The target is a DUF2288 domain-containing protein from a Porticoccaceae bacterium, and the sequence used may be just one domain of it. Its site spans helices, strands and loops, mixing hydrophobic side chains with charged ones.

Target sequence: MDDLRDHLNLETGKISWRELQKHYAAGNVMAVCKGADLIEIAIAFHEDKRSRVESWLSDKTLFEIDDQLALKLHETDAEHWAVVIPPFVLVQET

Starting nanobody (VHH): EVQLQASGGGLVQAGGSLRLSCAASRSISMFLTMGWYRQAPGKQRELVASIFLRGSTDYPDSVKGRFAISRDNAENTVYLQMNSLKPEDTAVYYCNTLNSRLREFWGQGTQVTVSS

Here is the predicted structure of the unmutated complex.
């Protein structure tokens, strides 16, 4: 599956919170903590790997941006790496 | 949090079909799992269909091939298409969802009655 990983790396781009904000407001954003492999998680989303996704949510590697964090990110206009796995946008702070 | 409203139940003859709807009060794109359960009088609630993030589904053998779950993220609604209904499918049907924080939310039930 190296082709999928390469494709998702190429589709990963930088986005500021200003640009990310509308995707967040639509409820489509999932965040990945620093140090985790964003592309590995994107692959698991693409392949609908339920147990892997639930494990990352359980240990908070993968998480929902709540309103408190969103306000902070808005104030700093924080930059993220982003990859789209419809309907989701997966993001990780740079 | 989220409120779920199940509808579409009713009385139907054996061999017939029904489509249940579960409308969510907020966007369902952030829910990991949406599901349908049923409970007949004196029995425990049992899973009848679930759907995960990108559309993979799971069904128990008792309904496999007869029931189909689907989701419409734009309408914030999950559907259960029930075909080839049998009297033993008579139950109150509930929808539920698991969110990204692994918390479950349940809708009110809708009665399905299948006459012989």
């Amino acid at each position: 599956m190296d082709d999928l990983r390469d494709h998702l790396n190429l589709e990963t781009g930088k986005i500021s919170w200003r640009e990310l904000q509308k995707h967040y407001a639509a409820g489509n954003v999932m965040a990945v903590c620093k140090g985790a492999d964003l592309i590995e998680i994107a692959i698991a989303f693409h392949e609908d790997k339920r147990s892997r996704v639930e494990s990352w949510l359980s240990d908070k590697t993968l998480f929902e941006i709540d309103d408190q964090l969103a306000l902070k990110l808005h104030e700093t206009d924080a930059e993220h790496w982003a990859v789209v796995i419809p309907p989701f946008v997966l993001v990780q702070e740079t | 949090e989220v409120q779920l409203q199940a509808s579409g139940g009713g009385l139907v003859q054996a061999g017939g079909s029904l489509r249940l709807s579960c409308a969510a009060s907020r966007s369902i794109s952030m829910f990991l799992t949406m599901g349908w359960y049923r409970q007949a009088p004196g029995k425990q609630r049992e899973l009848v269909a679930s759907i995960f993030l990108r559309g993979s589904t799971d069904y128990p053998d008792s309904v496999k091939g007869r029931f189909a779950i689907s989701r419409d993220n734009a309408e914030n609604t999950v559907y259960l298409q029930m075909n080839s209904l049998k009297p033993e499918d008579t139950a109150v049907y509930y929808c539920n969802t698991l969110n990204s924080r692994l918390r479950e939310f349940w809708g009110q039930g809708t009665q399905v009655t299948v006459s012989s």

Residues are numbered sequentially along each chain, without an antibody numbering scheme. All structures and effects here are computed predictions, and real binding may differ. Each step mutates the reference, meaning the best nanobody so far.

## Step 1: Gly55 to Glu

Gly55, in CDR2, hydrogen-bonds through its backbone to the target's Asp48. With Glu, predicted binding is weaker, so the reference stays. No reliable complex emerges, possibly because the new carboxylate repels that aspartate.

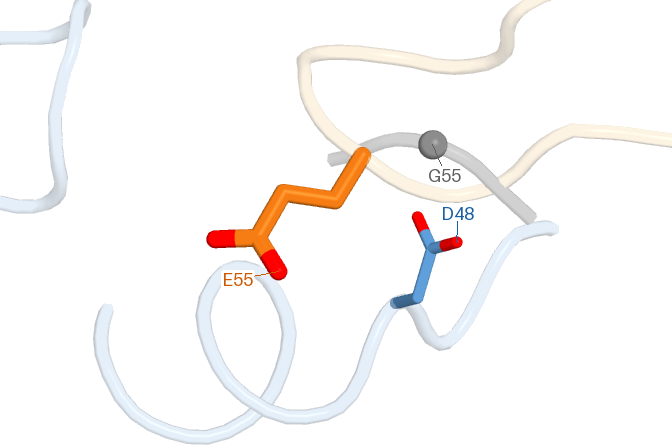
Gly55 to Glu beside the target's Asp48, with the old side chain gray, the new one orange and target residues blue. Each close-up shows one of several predicted models, with close polar atoms joined by dashes; only those that persist from model to model count as bonds in the text.

## Step 2: Thr33 to Val, Arg103 to Lys

Thr33, in CDR1, grazes the target's Glu54, while Arg103, in CDR3, has no consistent partner. The pair is predicted to improve binding and enters the reference. Val33 brushes the target's Arg50 and Glu54, and Lys103 remains unengaged. These faint contacts explain little, and neither mutation can be credited alone.

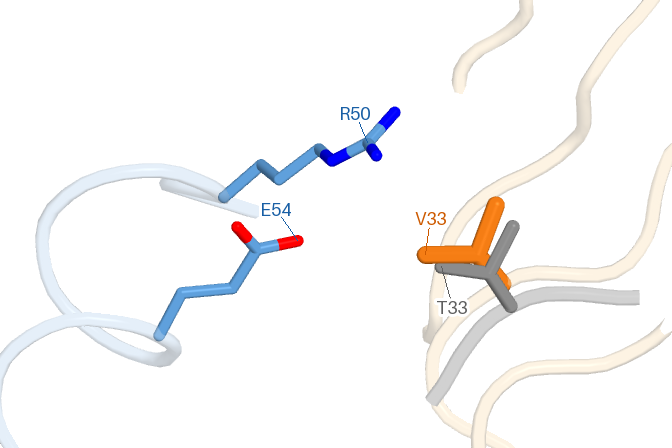
Thr33 to Val near the target's Arg50 and Glu54.

## Step 3: Phe52 to Ser, Leu98 to Tyr

Phe52, in CDR2, rests against the target's Asp48, Arg50 and Val53; Leu98, in CDR3, skims its Glu54. Predicted affinity is much lower, and the pair is dropped. The pose becomes uncertain. Serine cannot cover the surface a ring does, though Tyr98 may also contribute.

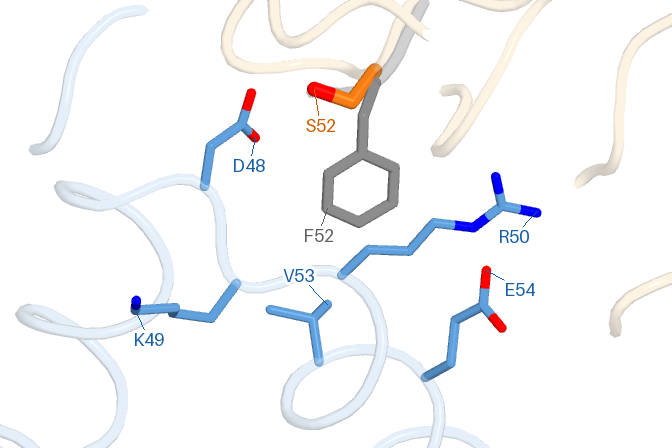
Phe52 to Ser, overlaid on the reference pose, near the target's Asp48, Arg50 and Val53.

## Step 4: Ile28 to Val

Ile28, in CDR1, makes no lasting contact with the target. Shortening it to Val makes predicted binding much stronger, giving a new reference. The pose shifts, and Val28 settles against the target's Tyr24. The nanobody's Ser29 gains a hydrogen bond to the target's Glu64, and its Met30 gains packing with the target's Val29 and Met30, although its Arg54 stops packing against the target's Asp48. The smaller side chain probably lets the whole loop seat better.

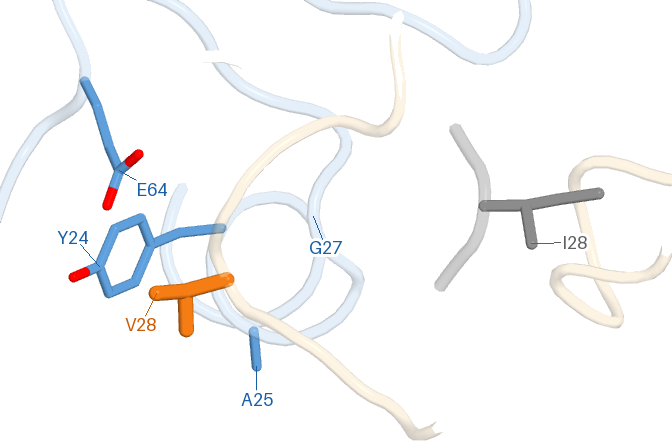
Ile28 to Val, with the old nanobody overlaid on the new pose, near the target's Tyr24, Ala25 and Gly27.

## Step 5: Ser27 to Arg, Ser56 to Lys

Ser27, in CDR1, shares a backbone hydrogen bond with the target's Gly27. Ser56, in CDR2, touches the target's Asp48 and hydrogen-bonds to it through backbone and side chain. These mutations are predicted to impair binding severely and are discarded. No dependable pose remains, suggesting that added positive charge cannot replace the close fit of small polar residues.

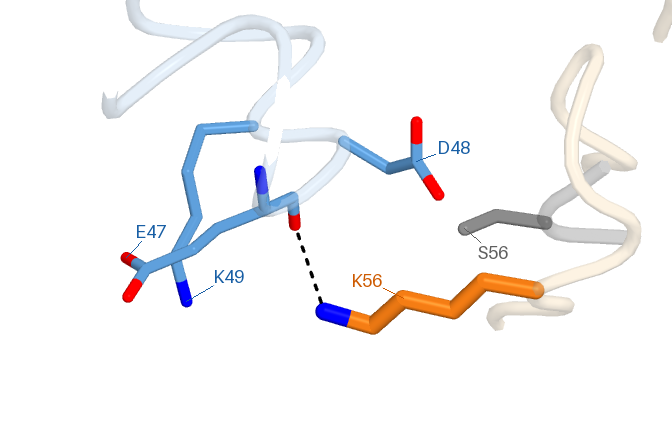
Ser56 to Lys beside the target's Glu47, Asp48 and Lys49.

## Step 6: Phe52 to His, Arg54 to Glu

Phe52 covers the target's Asp48, Arg50 and Val53. Arg54, also in CDR2, lies against the target's His46 and Ile85, hydrogen-bonds to the backbone of its His46 and Pro86, and makes a main-chain bond to its Asp48. Predicted binding is far weaker, leaving the reference unchanged. The complex is not reliably placed, perhaps because of the more polar ring, the acid near Asp48, or both.

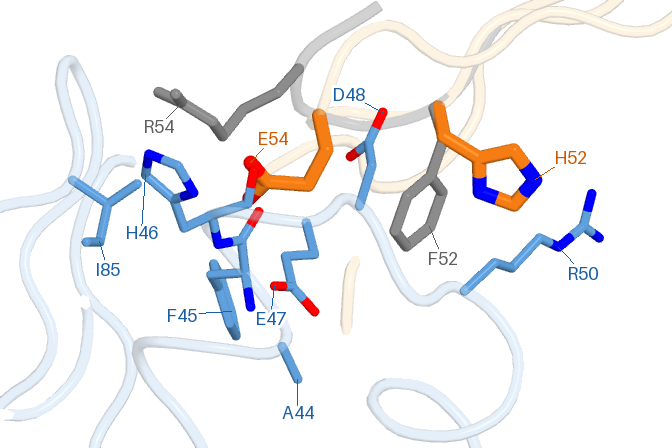
Arg54 to Glu and Phe52 to His, overlaid on the reference pose, near the target's His46, Asp48 and Arg50.

## Step 7: Val28 to Ile, Leu32 to Met

In CDR1, Val28 touches the target's Tyr24 and Leu32 its Leu57. Predicted affinity is much lower, and neither mutation is kept. Met32 still reaches Leu57, but Ile28 disengages and the nanobody's Ser29 loses its bond to the target's Glu64. Undoing step 4 could account for the loss by itself.

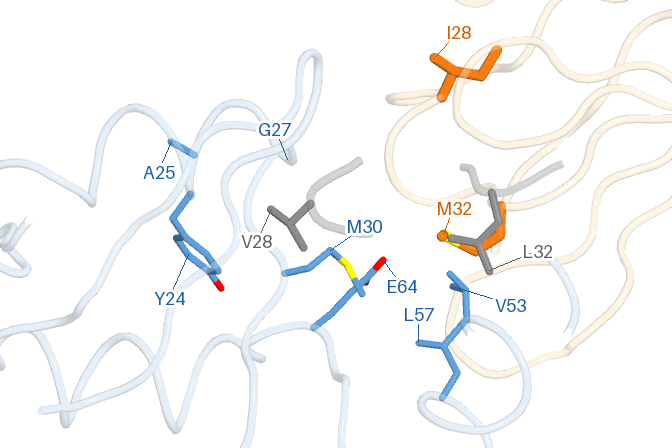
Leu32 to Met and Val28 to Ile near the target's Leu57 and Tyr24.

## Step 8: Gly55 to Leu, Ser100 to Met

The backbone of Gly55 bonds to the target's Asp48. Ser100, in CDR3, touches the target's Met30 and hydrogen-bonds to its Glu64. The combination is predicted to impair binding greatly and is set aside. Leu55 keeps the backbone bond, while Met100 spreads over the target's Met30, Leu57, Glu64 and Phe88 but loses the hydrogen bond. CDR1 also lets go of the target's Tyr24, so added bulk may unseat that loop.

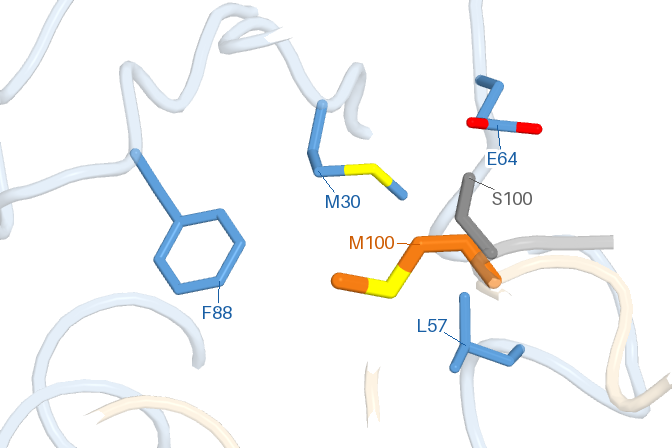
Ser100 to Met among the target's Met30, Leu57, Glu64 and Phe88.

## Step 9: Val28 to Gly

Val28 leans on the target's Tyr24. With Gly, predicted binding is weaker, so Val stays. The Tyr24 contact disappears, and Gly28 only grazes the target's Glu64. This position seems to need an intermediate size, larger than Gly but smaller than Ile.

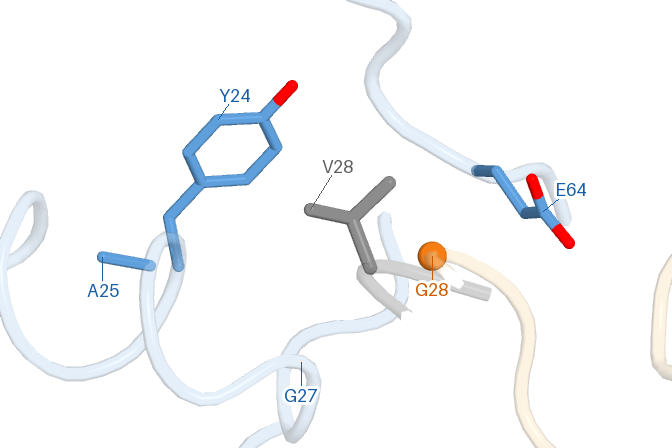
Val28 to Gly near the target's Tyr24 and Glu64.

## Step 10: Val28 to Ile, Phe52 to Ile

Val28 meets the target's Tyr24, and Phe52 its Asp48, Arg50 and Val53. Predicted affinity is far lower, and the reference holds. No trustworthy pose is found. Since Ile28 is already unfavorable, the cost of losing the ring is unclear.

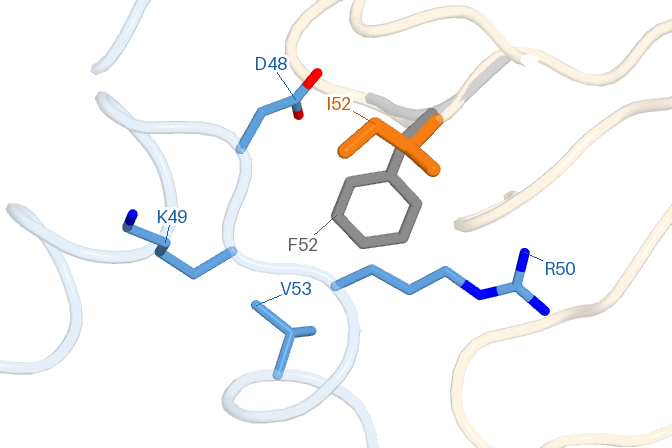
Phe52 to Ile, overlaid on the reference pose, near the target's Asp48, Arg50 and Val53.

## Step 11: Leu53 to Ile

Leu53, in CDR2, nestles against the target's Phe45 and Phe88, with a backbone bond to its Asp48. The isomer is predicted to impair binding sharply and is not adopted. Ile53 reaches the same rings but loses the bond, and CDR1 slips from the target's Tyr24 and Val29. Branching next to the backbone may disturb how the nanobody sits.

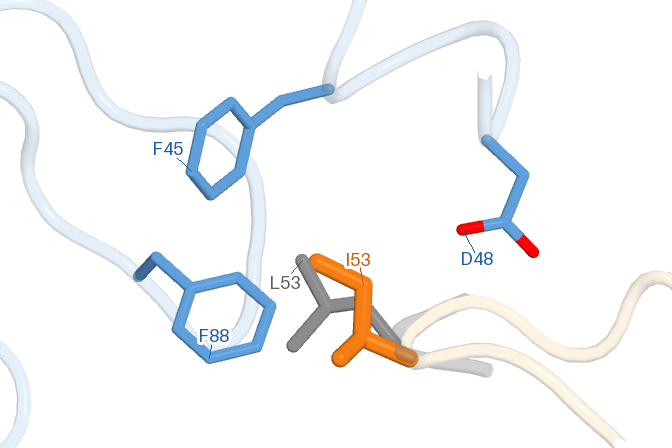
Leu53 to Ile beside the target's Phe45, Asp48 and Phe88.

## Step 12: Leu53 to Gln, Ser56 to Ile

Leu53 contacts the target's Phe45 and Phe88, and both it and Ser56 hydrogen-bond to the target's Asp48. Predicted binding is much weaker, and the pair is dropped. The pose is unresolved, plausibly because a polar amide now faces aromatic rings while a hydrocarbon replaces the hydroxyl beside an acid.

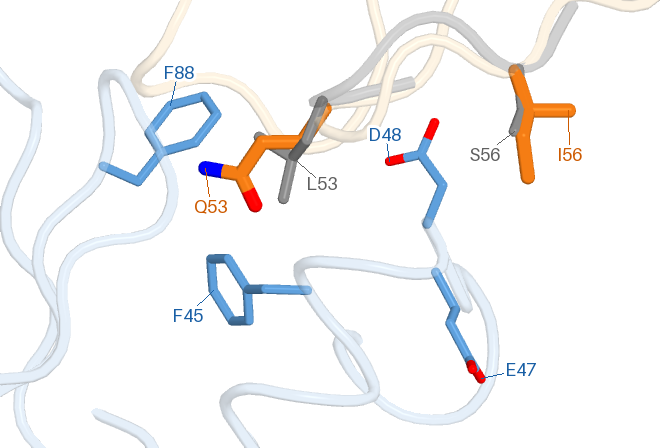
Leu53 to Gln and Ser56 to Ile, overlaid on the reference pose, near the target's Phe45, Asp48 and Phe88.

## Step 13: Arg54 to Val

Arg54 contacts the target's His46, Asp48, Ile85 and Pro86. With Val, predicted affinity is lower, so Arg remains. Val54 touches His46 and Asp48 and keeps its main-chain bond to Asp48, but seems too short to make up for arginine's lost hydrogen bonds and Ile85 contact.

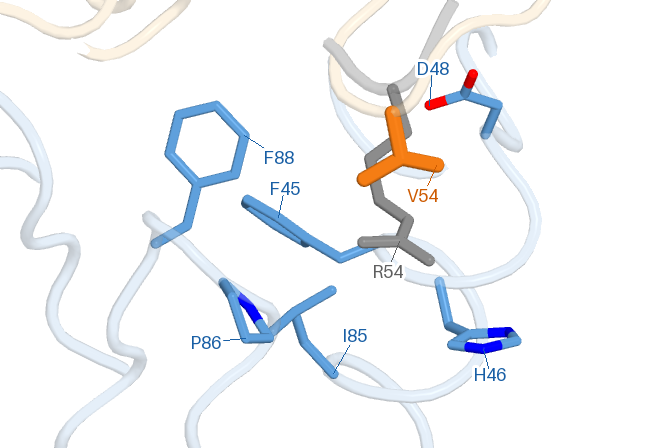
Arg54 to Val near the target's His46, Asp48, Ile85 and Pro86.

## Step 14: Ser100 to Gly, Leu102 to Tyr

In CDR3, Ser100 bonds to the target's Glu64 and touches its Met30, while Leu102 lies on its Leu57 and Ser58. These mutations are predicted to impair binding heavily and are left behind. No convincing pose forms; the missing hydroxyl or the bulkier ring could be responsible.

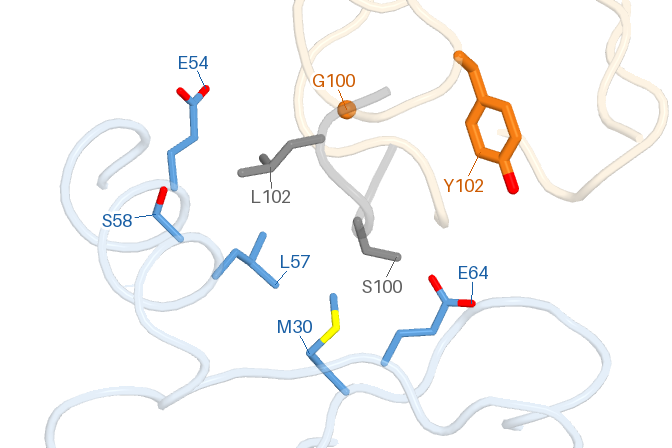
Leu102 to Tyr and Ser100 to Gly, overlaid on the reference pose, near the target's Leu57, Ser58 and Glu64.

## Step 15: Met30 to Ile, Phe52 to Gly

The nanobody's Met30, in CDR1, fits among the target's Asn28, Val29, Met30, Phe45 and Phe88. Phe52 covers the target's Asp48, Arg50 and Val53. Predicted binding is far weaker, and the reference stands. The placement turns unreliable, probably because central packing is disturbed in both loops at once.

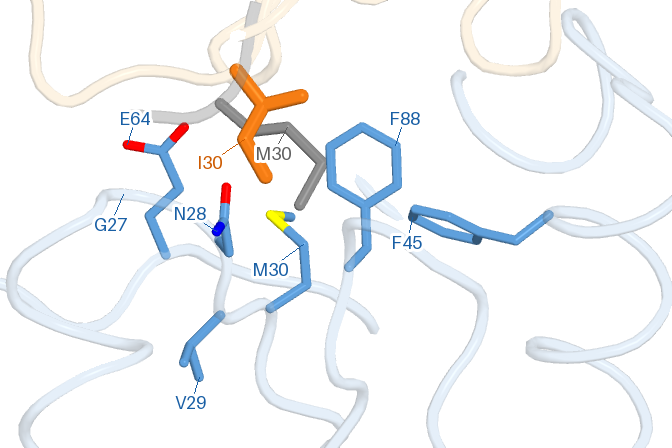
Met30 to Ile among the target's Val29, Met30, Phe45 and Phe88.

## Step 16: Arg26 to Ala

Arg26, in CDR1, only brushes the target's Ala25. With Ala, predicted affinity is much lower, so Arg is retained. Ala26 has no stable partner, and the nanobody's Val28 and Met30 lose packing with the target's Tyr24, Val29 and Phe45. Arginine's own contact does not explain this; it may support the loop's shape.

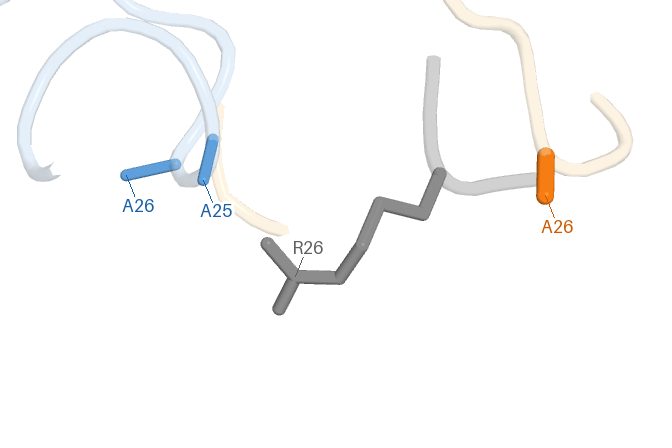
Arg26 to Ala near the target's Ala25 and Ala26.

## Step 17: Leu98 to Phe, Leu102 to Thr

Leu98 skims the target's Arg50 and Glu54, and Leu102 rests on its Leu57 and Ser58. The pair is predicted to impair binding markedly and is discarded. No reliable complex results. Thr offers less hydrophobic surface, and Phe may crowd the target's helix.

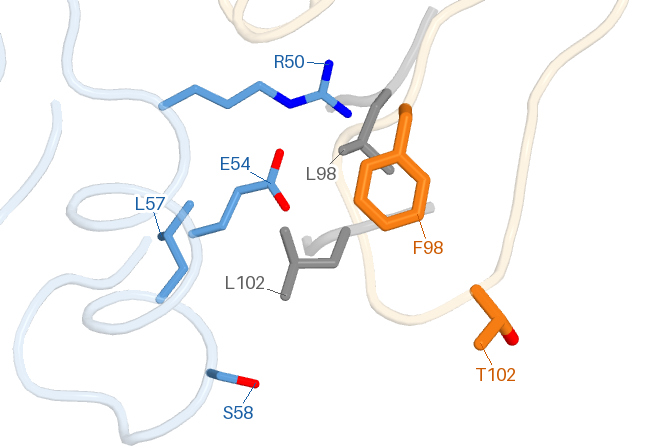
Leu98 to Phe and Leu102 to Thr, overlaid on the reference pose, near the target's Arg50, Glu54, Leu57 and Ser58.

## Step 18: Arg54 to Leu, Glu104 to Asp

Arg54 contacts the target's His46, Asp48, Ile85 and Pro86, while Glu104, in CDR3, has no regular partner. Predicted binding is stronger, and this becomes the reference. Leu54 keeps the main-chain bond to Asp48 and lies against the target's His46, Asp48 and Phe88, a ring that Val did not reach. That packing may offset arginine's lost hydrogen bonds. Asp104 stays unengaged, but its contribution cannot be separated.

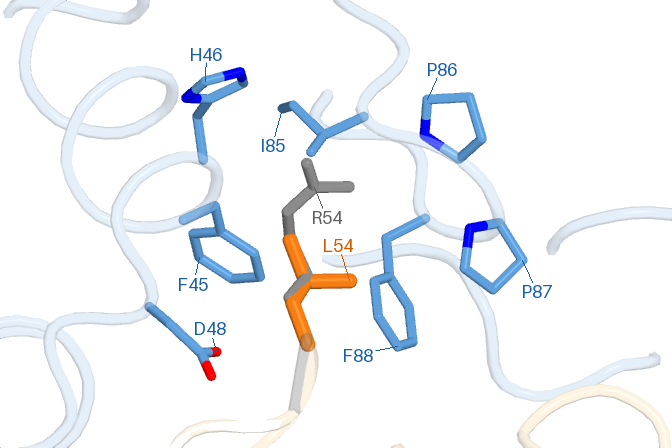
Arg54 to Leu among the target's His46, Asp48 and Phe88.

## Step 19: Ser27 to Thr, Ser100 to Leu

Ser27 bonds backbone to backbone with the target's Gly27; Ser100 touches the target's Met30 and bonds to its Glu64. Predicted affinity is far lower, and both serines stay. Thr27 disengages, and the nanobody's Val28 leaves the target's Tyr24. Leu100 contacts the target's Met30, Leu57 and Glu64 without the hydrogen bond. As in step 8, extra packing apparently fails to offset what is lost.

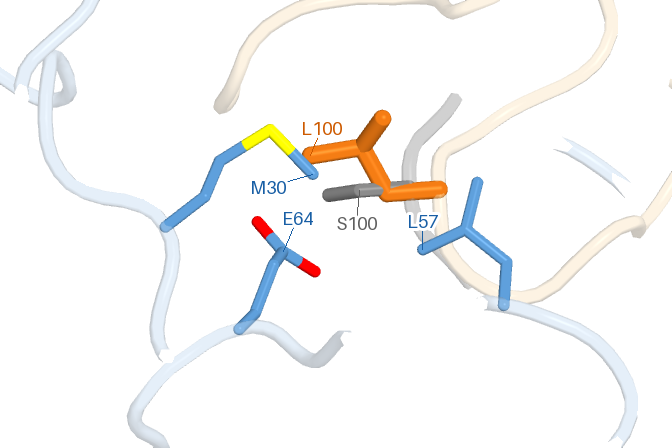
Ser100 to Leu near the target's Met30, Leu57 and Glu64.

## The resulting design

The best design comes from step 18 and carries Ile28 to Val, Thr33 to Val, Arg54 to Leu, Arg103 to Lys and Glu104 to Asp. Its interface is modelled with confidence, and predicted binding is much stronger than at the start.

Final sequence: EVQLQASGGGLVQAGGSLRLSCAASRSVSMFLVMGWYRQAPGKQRELVASIFLLGSTDYPDSVKGRFAISRDNAENTVYLQMNSLKPEDTAVYYCNTLNSRLKDFWGQGTQVTVSS

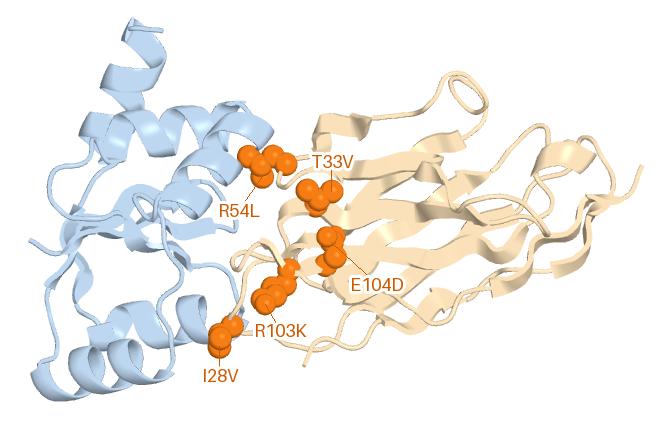
The final complex, with the target pale blue, the nanobody pale orange and side chains that differ from the start as orange spheres.

## What this target wants

In CDR1, the predictions favor a compact Val28 against the target's Tyr24, Ser27 and Ser29 bonding to its Gly27 and Glu64, and a flexible, hydrophobic Met30 reaching its Val29, Met30 and Phe88.

In CDR2, they favor an aromatic Phe52 over the target's Arg50 and Val53, and leucines at 53 and 54 against its Phe88. The backbone of nanobody residues 53 to 56 hydrogen-bonds to the target's Asp48, helped by the Ser56 hydroxyl. In CDR3, a small polar Ser100 and a salt-bridging Arg101 engage the target's Glu64, while Leu102 covers its Leu57. Support for several of these preferences comes only from contacts or paired mutations.

The predictions argue most directly against Ile or Gly at nanobody position 28, Ala at 26, Ile at 53, Val at 54 and Glu at 55. Paired mutations also caution against replacing Phe52 or enlarging the serines at 27, 56 and 100. Above all, avoid adding local packing at the expense of hydrogen bonds and the seating of CDR1.